# Design review of a nanobody against a phytanoyl-CoA dioxygenase family protein

An aspartate on a helix near the N-terminus is the landmark of this site on the target, a bacterial phytanoyl-CoA dioxygenase family protein. Beside it lie a hydrophobic patch and a short stretch of histidine, glutamine and tyrosine. Every structure and every effect on binding described here is computed, not measured.

Target sequence: MGMISDSDVSQFDQLGYFITDVVIERDRLLAVRQEFDRLYHEGIEEAKSSGNLDNVKAAEGRRSYGEVHKKSQIVSDFVKSGIYLEACQKLIGADADLYWNQAAVKPPKIGKTFNWHQDSGYTETVPLAYITCWTAVSDSNLENGCIWIRPKSHQYGVFPHHQEDENDQVYAGLTAETSQVKELESAIPVEMKAGQVAIFSSLLLHMSGPNTSSCHYRHGFVPQYHVPGVILKKNNQLIGDQIPVLRANKKVD

Starting nanobody: QVQLQESGGGLVQAGGSLRLSCTTSGFTFSRYVMSWFRQAPGEEREFVGAISRKPSTTDYADSVKGRFTISRDNAKNTFYLQMNSLKTEDTAVYYCAAVRLGAYRLTEGIEYWGQGTQVTVSS

Modelled complex:
Amino acid sequence: MGMISDSDVSQFDQLGYFITDVVIERDRLLAVRQEFDRLYHEGIEEAKSSGNLDNVKAAEGRRSYGEVHKKSQIVSDFVKSGIYLEACQKLIGADADLYWNQAAVKPPKIGKTFNWHQDSGYTETVPLAYITCWTAVSDSNLENGCIWIRPKSHQYGVFPHHQEDENDQVYAGLTAETSQVKELESAIPVEMKAGQVAIFSSLLLHMSGPNTSSCHYRHGFVPQYHVPGVILKKNNQLIGDQIPVLRANKKVD
Amino acid sequence: QVQLQESGGGLVQAGGSLRLSCTTSGFTFSRYVMSWFRQAPGEEREFVGAISRKPSTTDYADSVKGRFTISRDNAKNTFYLQMNSLKTEDTAVYYCAAVRLGAYRLTEGIEYWGQGTQVTVSS
């Protein structure tokens, strides 16, 4: 019945994360991966039509697709999977919404580092924190660019973030400025088999390393969930996809 | 209506002990991490300690480790702070606080606050 133990919830509170066992069926993972591969290749073809080789090279190097549920019925169903509903029930409560979701495909040989950040560093919400369910759609390990985390880093609030430009080793994105905090825990790698989920606070510092493998794509799916009615701190307006997934502890179809 | 009500504050001599209680209603207590904060006059509100959900684990500010003990009783919707070996620098208004998602050390992470209870430690 439970894929998430009381001990996992306590670990989330104390360390900011936990990792599930394999909780997603292989056939489901294959279906999701096929959708991601379709969207990845459509993105490359779209970049090719621009006539700009730099755009093609960037698209081939990494493809992050937001709001995948709008682009795939398979993924629209997947964001309401039992593991995500259980995470919402045990970490958030009886009512929860999908905030955001994305596919994160990191190609072999050329996949780059996505540097240290907090998901809350991209968007500060009220309430301040939500949950991120980083799902291994394919095996994720040191060689193909697994994520890394800093345990307990969720207790420091939102770090300042600066824009990092893309280069040969690093993807463009926001990078957390952590030099002012001397007592951050050492980073640890999060290696996962396909079907495991790393569930962590939006305030947790994380990154992913390069994909140096010769032939192994790394497929991640990253849905994020919060209480209903979440607002953007800077303007007090409702934010996110606002798609109900739980109401009164019941799945919303 | 969500309510957090602290009690048990008062005047105590240095070296003494005091026990604070926080009684809650209007939310599912067992689903929240509970924190104590304190605020001396002219100071910012600072973290004292927290207790996670079940199985409960505790986390304390360095300034109170070994002197303060936090516990909770989910059946009574009540959260406690036992303060021993009190020092004059422990004088503050003490606040009960509730949060669900991990940021229990930060005032910005707190979903619900109590009204506070005064603790005064005399020399």
């Amino acid at each position: 019945m439970g894929m998430i133990s009381d001990s996992d919830v306590s670990q989330f509170d104390q360390l900011g994360y936990f990792i599930t066992d394999v909780v997603i069926e292989r056939d489901r993972l294959l279906a999701v991966r096929q959708e991601f591969d379709r969207l990845y290749h459509e993105g490359i073809e779209e970049a090719k039509s621009s006539g700009n080789l730099d755009n093609v090279k960037a698209a081939e190097g990494r493809r992050s697709y937001g709001e995948v549920h709008k682009k795939s019925q398979i993924v629209s169903d997947f964001v309401k999977s039992g593991i995500y509903l259980e995470a919402c029930q045990k970490l958030i409560g009886a009512d929860a919404d999908l905030y955001w979701n994305q596919a994160a495909v990191k190609p072999p040989k050329i996949g780059k580092t996505f540097n240290w950040h907090q998901d809350s560093g991209y968007t500060e919400t009220v309430p301040l924190a939500y949950i991120t369910c980083w799902t291994a759609v394919s095996d994720s390990n040191l060689e193909n660019g697994c994520i890394w985390i800093r345990p307990k880093s969720h207790q420091y609030g939102v770090f300042p973030h600066h824009q990092e430009d893309e280069n040969d080793q690093v993807y463009a994105g926001l990078t957390a400025e952590t030099s002012q905090v001397k007592e951050l825990e050492s980073a640890i790698p999060v290696e996962m088999k396909a079907g495991q989920v790393a569930i962590f606070s939006s305030l947790l510092l994380h990154m992913s390393g390069p994909n140096t493998s010769s032939c192994h794509y790394r497929h991640g799916f990253v849905p994020q969930y919060h209480v209903p009615g979440v607002i953007l701190k800077k303007n007090n307006q409702l934010i996110g996809d606002q798609i109900p997934v739980l109401r009164a502890n019941k799945k919303v179809d | 209506q969500v309510q957090l009500q602290e009690s048990g504050g008062g005047l105590v001599q240095a070296g003494g002990s005091l026990r604070l209680s926080c009684t809650t209603s209007g939310f599912t207590f067992s689903r929240y991490v509970m924190s104590w904060f304190r605020q001396a006059p002219g100071e910012e509100r600072e973290f004292v300690g927290a207790i996670s959900r079940k199985p409960s684990t505790t986390d304390y500010a360095d300034s109170v480790k070994g002197r303060f003990t936090i516990s909770r009783d989910n059946a009574k919707n009540t959260f406690y702070l036992q303060m021993n070996s009190l020092k004059t620098e422990d004088t503050a208004v003490y606040y009960c606080a509730a949060v669900r998602l991990g940021a229990y050390r930060l005032t910005e992470g707190i979903e619900y606050w109590g009204q506070g209870t005064q603790v005064t430690v005399s020399s």

Numbering is sequential along each chain and follows no antibody scheme. In the starting model, the binder's V33 in CDR1 and S52 and R53 in CDR2 gather around that aspartate, target D13. In CDR3, binder L101 rests on target L91, A129, Y130 and I131, while the following residues run past target Q155.

Variant 1. The verdict on R53->S + E108->Q is a large predicted loss. Binder R53 forms a salt bridge with target D13, lies against V9 and hydrogen-bonds to the backbone of K90, whereas binder E108 only grazes target L128. The variant cannot be placed reliably. Serine has neither the reach nor the charge of arginine, so it is the likelier cause, although the substitutions are not separated.

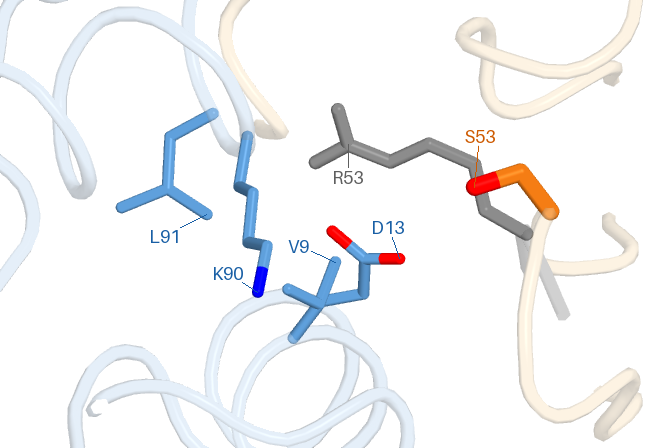
R53->S, overlaid on the earlier pose near target V9, D13 and K90, with the old side chain gray, the new one orange and target residues blue. Dashes in these pictures mark polar contacts in a single prediction; a bond that most other predictions lack is treated as absent in the text.

Variant 2. The binder with L106->S is predicted to outbind the starting design by a wide margin. In CDR3, leucine lies across target Q155, Y156 and G157, while serine keeps the contact with Y156. The binder's hydrogen bonds to target Q155 rearrange, its L101 gains a backbone hydrogen bond to target S201, and its T57 loses a bond to target Q14. The smaller side chain may let the loop settle more closely. This becomes the best design so far.

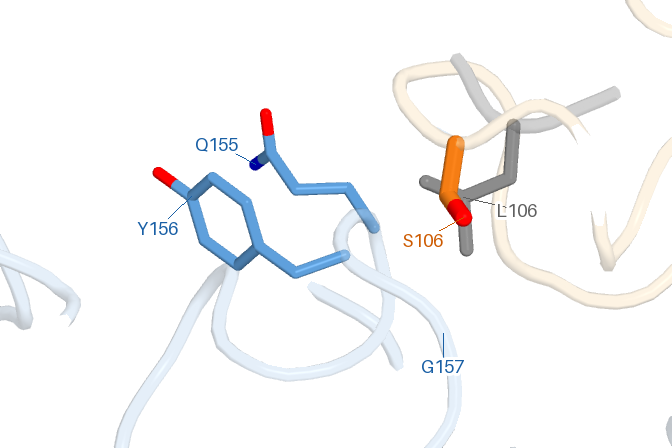
L106->S beside target Q155, Y156 and G157.

Variant 3. Relative to the best design so far, L101->W makes the modelled interaction much weaker. The leucine sits among target F12, L91, A129, Y130 and I131, and with tryptophan no dependable pose emerges. Both residues are hydrophobic, so the probable problem is that the rigid indole is too large for this pocket.

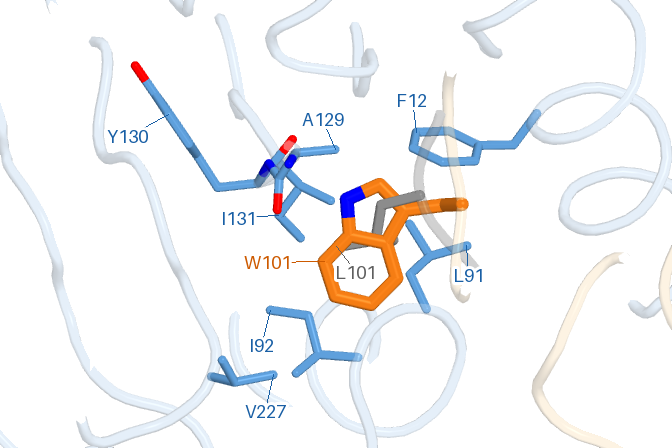
L101->W among target F12, L91, A129, Y130 and I131.

Variant 4. In the prediction, A103->N + E108->W + G109->Y seems to hurt binding badly. Binder A103 skims target H154 through G157, and binder G109 skims target L128. Binder E108 lies against target L128 and G157 and hydrogen-bonds to the backbone of V158. Three larger side chains may crowd this face of CDR3, but the new complex is too uncertain to show where.

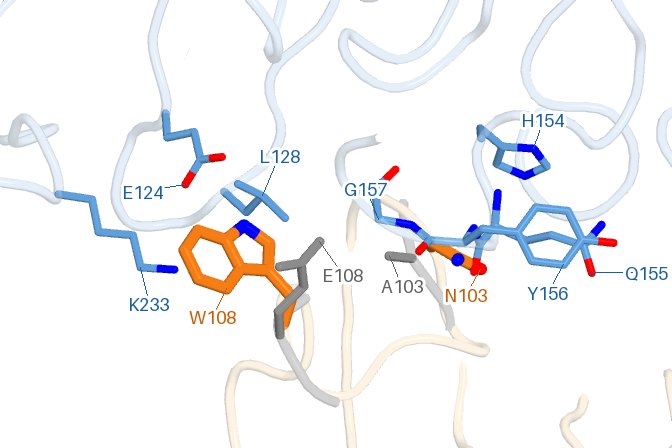
E108->W and A103->N, overlaid on the earlier pose near target L128 and H154 through G157.

Variant 5. The computed verdict on K54->R + S106->N is detrimental. In CDR2, R54 gains contact with target D6 and a backbone hydrogen bond with S10, both of which lysine only brushes. In CDR3, N106 gives up serine's packing against target Y156, and binder Y104 and R105 each lose a hydrogen bond to target Q155. The losses along CDR3 may outweigh the gains.

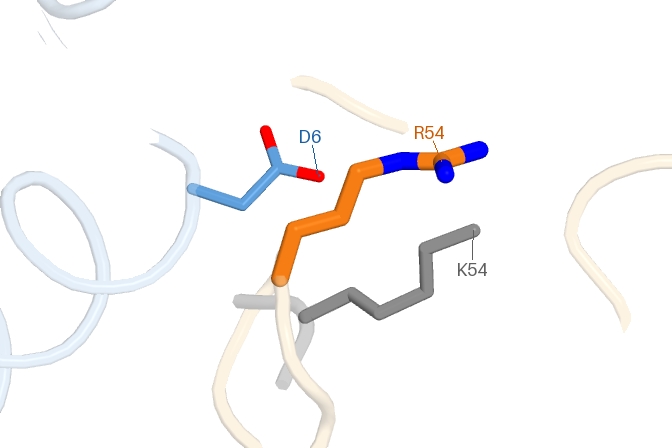
K54->R beside target D6.

Variant 6. The binder with V33->Y + K54->R is expected to fall far short of the best design so far. Binder V33 sits directly against target D13, while binder K54 is peripheral. The variant has no trustworthy placement, so crowding of the aspartate by the tyrosine ring is only an inference.

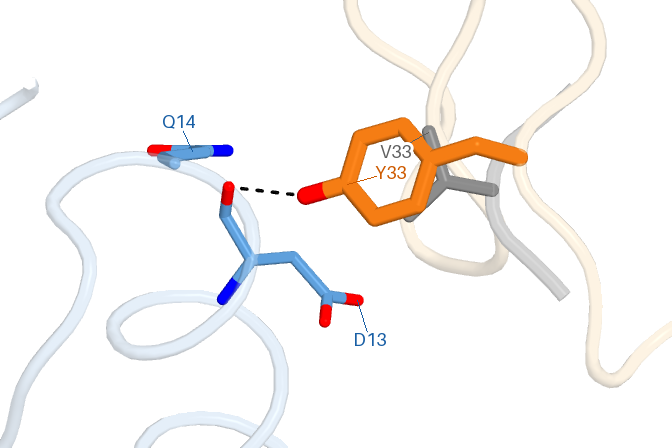
V33->Y beside target D13 and Q14.

Variant 7. Compared with the best design so far, R100->T + S106->N makes the predicted interaction much weaker. Binder R100 hydrogen-bonds to the backbone of target I92, and binder S106 touches target Y156; the new contacts cannot be read with confidence. Threonine is probably too short to replace the arginine. The milder loss in variant 5, which also carries N106, points toward position 100 without isolating it.

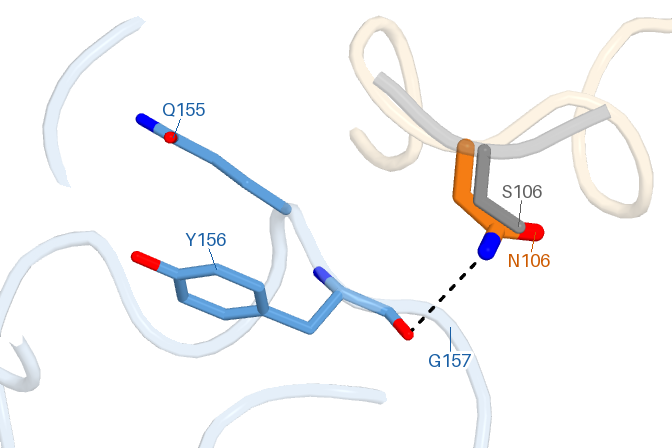
S106->N beside target Q155, Y156 and G157.

Variant 8. As modelled, G102->H + A103->M + E108->Y appears to hurt binding severely. The binder's small G102 and A103 pass close to target H154, Q155 and L203, and its E108 bonds to the backbone of target V158. No credible pose results, plausibly because the loop has no room for this much bulk.

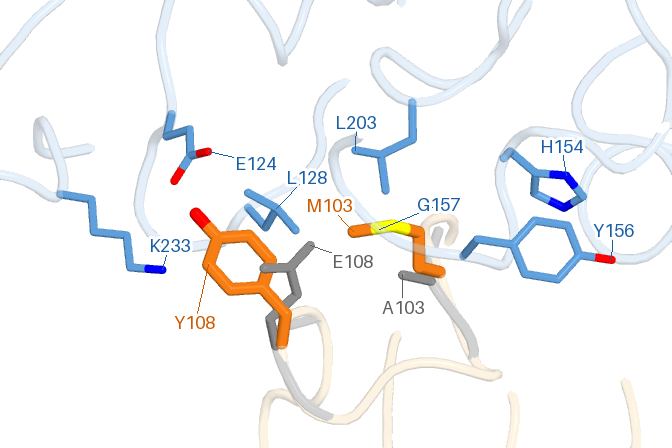
E108->Y and A103->M, overlaid on the earlier pose near target L128, H154, G157 and L203.

Variant 9. G109->S is computed to be detrimental. Serine makes fuller contact with target L128 than glycine does. However, binder R105 loses its backbone hydrogen bond with target Q155 and its contact with Y156, and binder S52 loses a hydrogen bond to target S10. Glycine may permit a loop shape that serine disturbs.

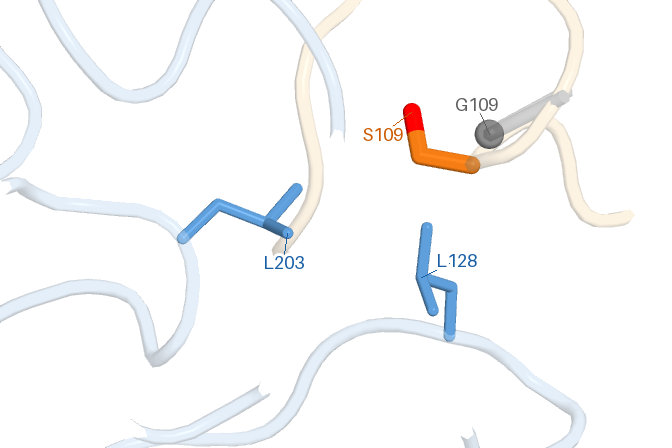
G109->S beside target L128 and L203.

Variant 10. The binder with K54->R alone is predicted to roughly match the best design so far, and is not carried forward. Arginine adds a salt bridge to target D6, but exposed ion pairs often contribute little, and binder E108 now lies near the like charge of target E124. The result suggests that S106->N drives the loss in variant 5, and V33->Y the loss in variant 6.

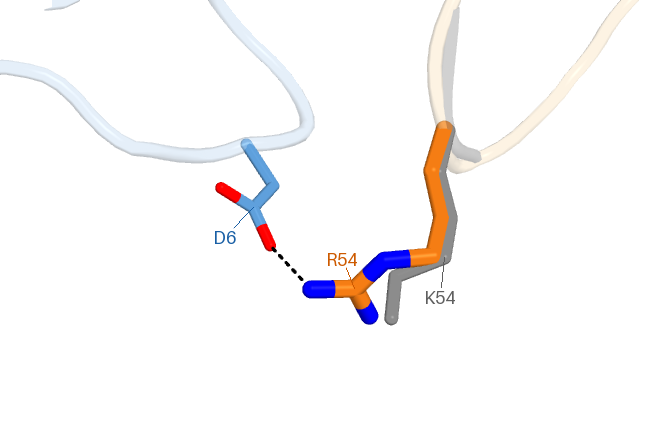
K54->R with target D6.

Variant 11. Relative to the best design so far, R31->T + K54->V makes the modelled interaction stronger. In CDR1, T31 gives up arginine's hydrogen bond to the backbone of target Q89 and its contact with G93. Binder V54 rests on target D6, which lysine hardly touches, while binder R53 and L101 gain contacts with target L91 and I92, respectively. Closer seating may explain the gain, though neither substitution can be credited alone. Both are kept.

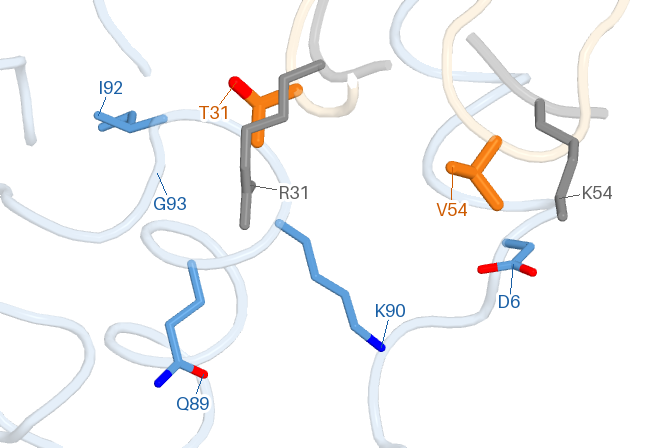
K54->V and R31->T with target D6, Q89, I92 and G93.

Variant 12. By computation, Y104->T seems to hurt binding. This CDR3 tyrosine spans two parts of the target, hydrogen-bonding to Q14 while lying against Q155. Threonine scarcely reaches Q155, and new backbone hydrogen bonds elsewhere apparently do not make up for the missing ring.

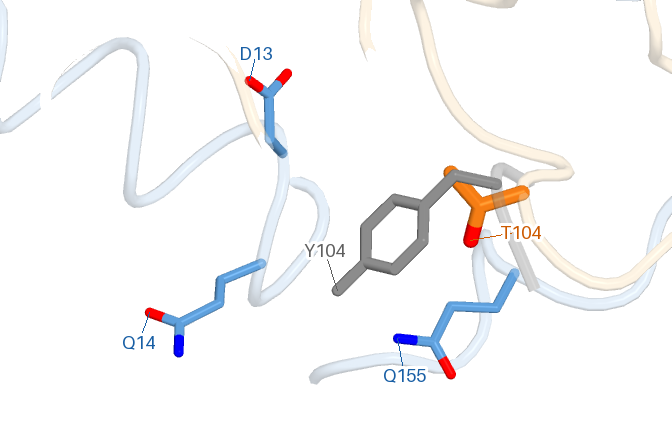
Y104->T near target D13, Q14 and Q155.

Variant 13. The predicted verdict on S52->R + A103->N is strongly detrimental. Binder S52 hydrogen-bonds to target D13, and binder A103 fits against target Q155. An arginine near an aspartate looks attractive, but binder R53 already pairs with that charge, and both new side chains may lack room. Without a reliable pose, the cause stays open.

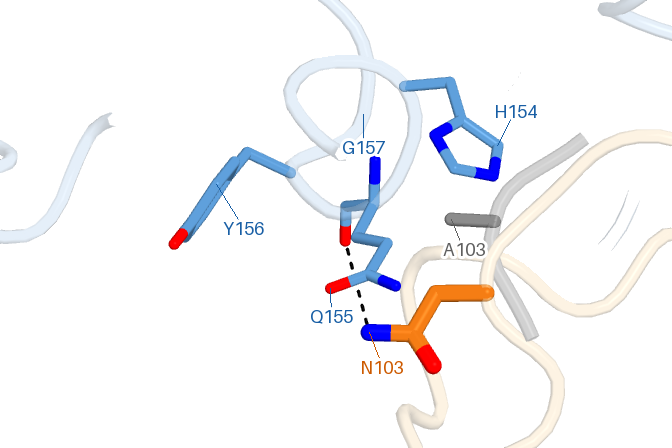
A103->N beside target H154, Q155, Y156 and G157.

Variant 14. The binder with L101->M + R105->T + S106->H is predicted to underperform the best design so far by a large margin. Binder M101 keeps most pocket contacts but loses target L91, T105 hydrogen-bonds to target Q155, and H106 meets target Y156. Binder E108 also lets go of target G157 and V158. These modest changes do not readily explain so large a loss.

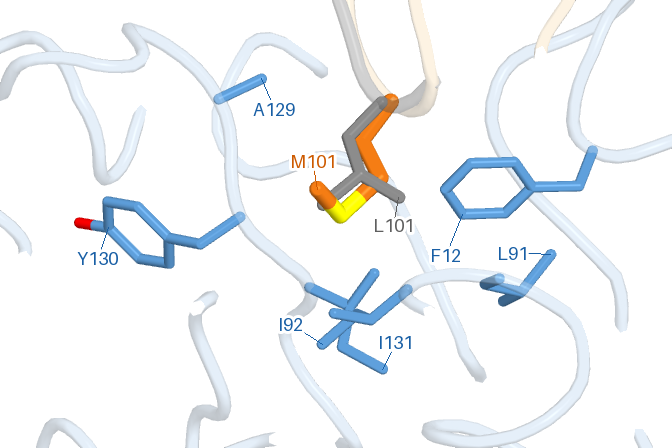
L101->M among target F12, L91, I92, A129, Y130 and I131.

Variant 15. Against the best design so far, P55->D + S56->G + E108->R makes the computed interaction stronger. In CDR2, D55 loses most of proline's contact with target D6 and S10, and position 56 has no steady contact before or after. In CDR3, R108 trades glutamate's contacts with target L128, G157 and V158 for packing against Y156, and removes a negative charge near target E124. Relieved repulsion or a more flexible CDR2 could each contribute. All three substitutions are carried forward.

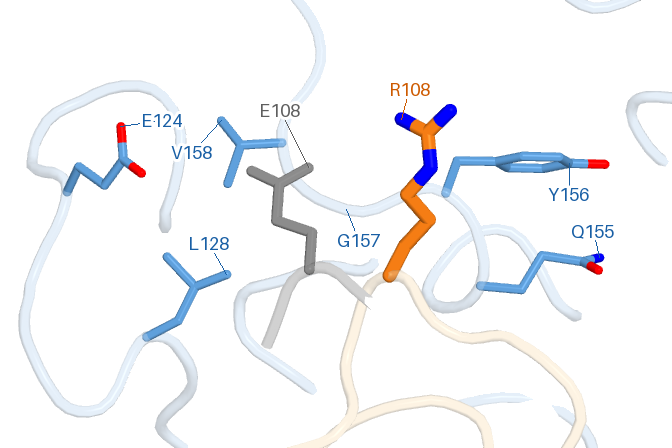
E108->R near target E124, L128, Y156, G157 and V158.

Variant 16. In the model, Y104->I seems to hurt binding. The tyrosine now lies against target D13 and Q14, and isoleucine retains only D13. Together with variant 12, this suggests that a shorter, branched side chain cannot replace the ring, whether it is polar or hydrophobic.

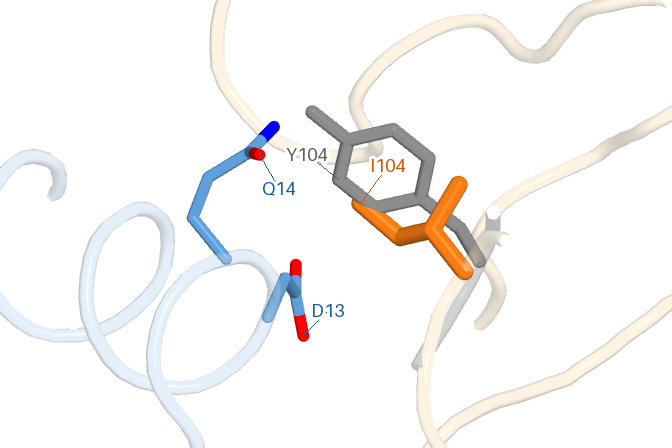
Y104->I beside target D13 and Q14.

Variant 17. The verdict on G102->L + R108->Q is a large computed loss. Binder L102 gains packing against target A129 and L203, and binder Q108 exchanges target Y156 for contact and a hydrogen bond with G157. The contacts alone do not account for the result; backbone strain from replacing glycine and loss of the positive charge are both possible.

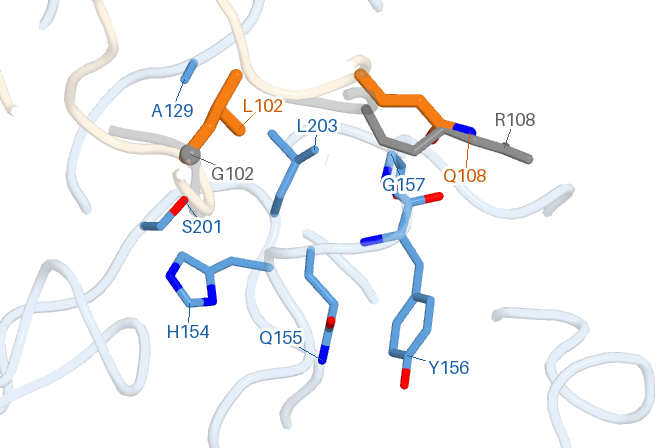
G102->L and R108->Q with target A129, Y156, G157 and L203.

The best design overall is variant 15, which is predicted to bind far better than the start. It carries R31->T + K54->V + P55->D + S56->G + L106->S + E108->R, and its interface is modelled with confidence.

Final nanobody: QVQLQESGGGLVQAGGSLRLSCTTSGFTFSTYVMSWFRQAPGEEREFVGAISRVDGTTDYADSVKGRFTISRDNAKNTFYLQMNSLKTEDTAVYYCAAVRLGAYRSTRGIEYWGQGTQVTVSS

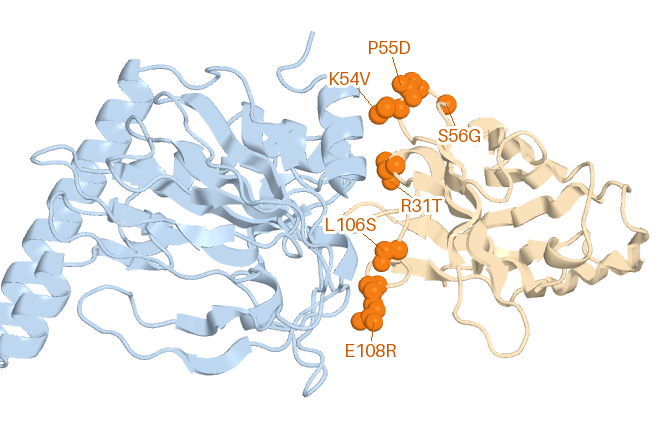
The final complex, with the target pale blue, the binder pale orange and side chains that differ from the start as orange spheres.

For this target, the predictions favor a binder built around R53, which pairs with target D13, and L101, which fits the pocket lined by target F12, L91 and A129 through I131. They also favor a compact V33 against target D13, a long R100 reaching the backbone of target I92, and an aromatic Y104 over target D13 and Q14. Small residues appear to suit binder positions 52, 102, 103, 106 and 109, with single substitutions supporting this at 106 and 109. Valine at 54 and arginine at 108 are favored as parts of combinations.

The predictions argue against tryptophan in the leucine pocket, shortening binder R53, R100 or Y104, and adding bulk where CDR3 passes target H154 through G157. An extra contact is not enough to improve predicted binding, especially if it disturbs the way that loop lies against the target.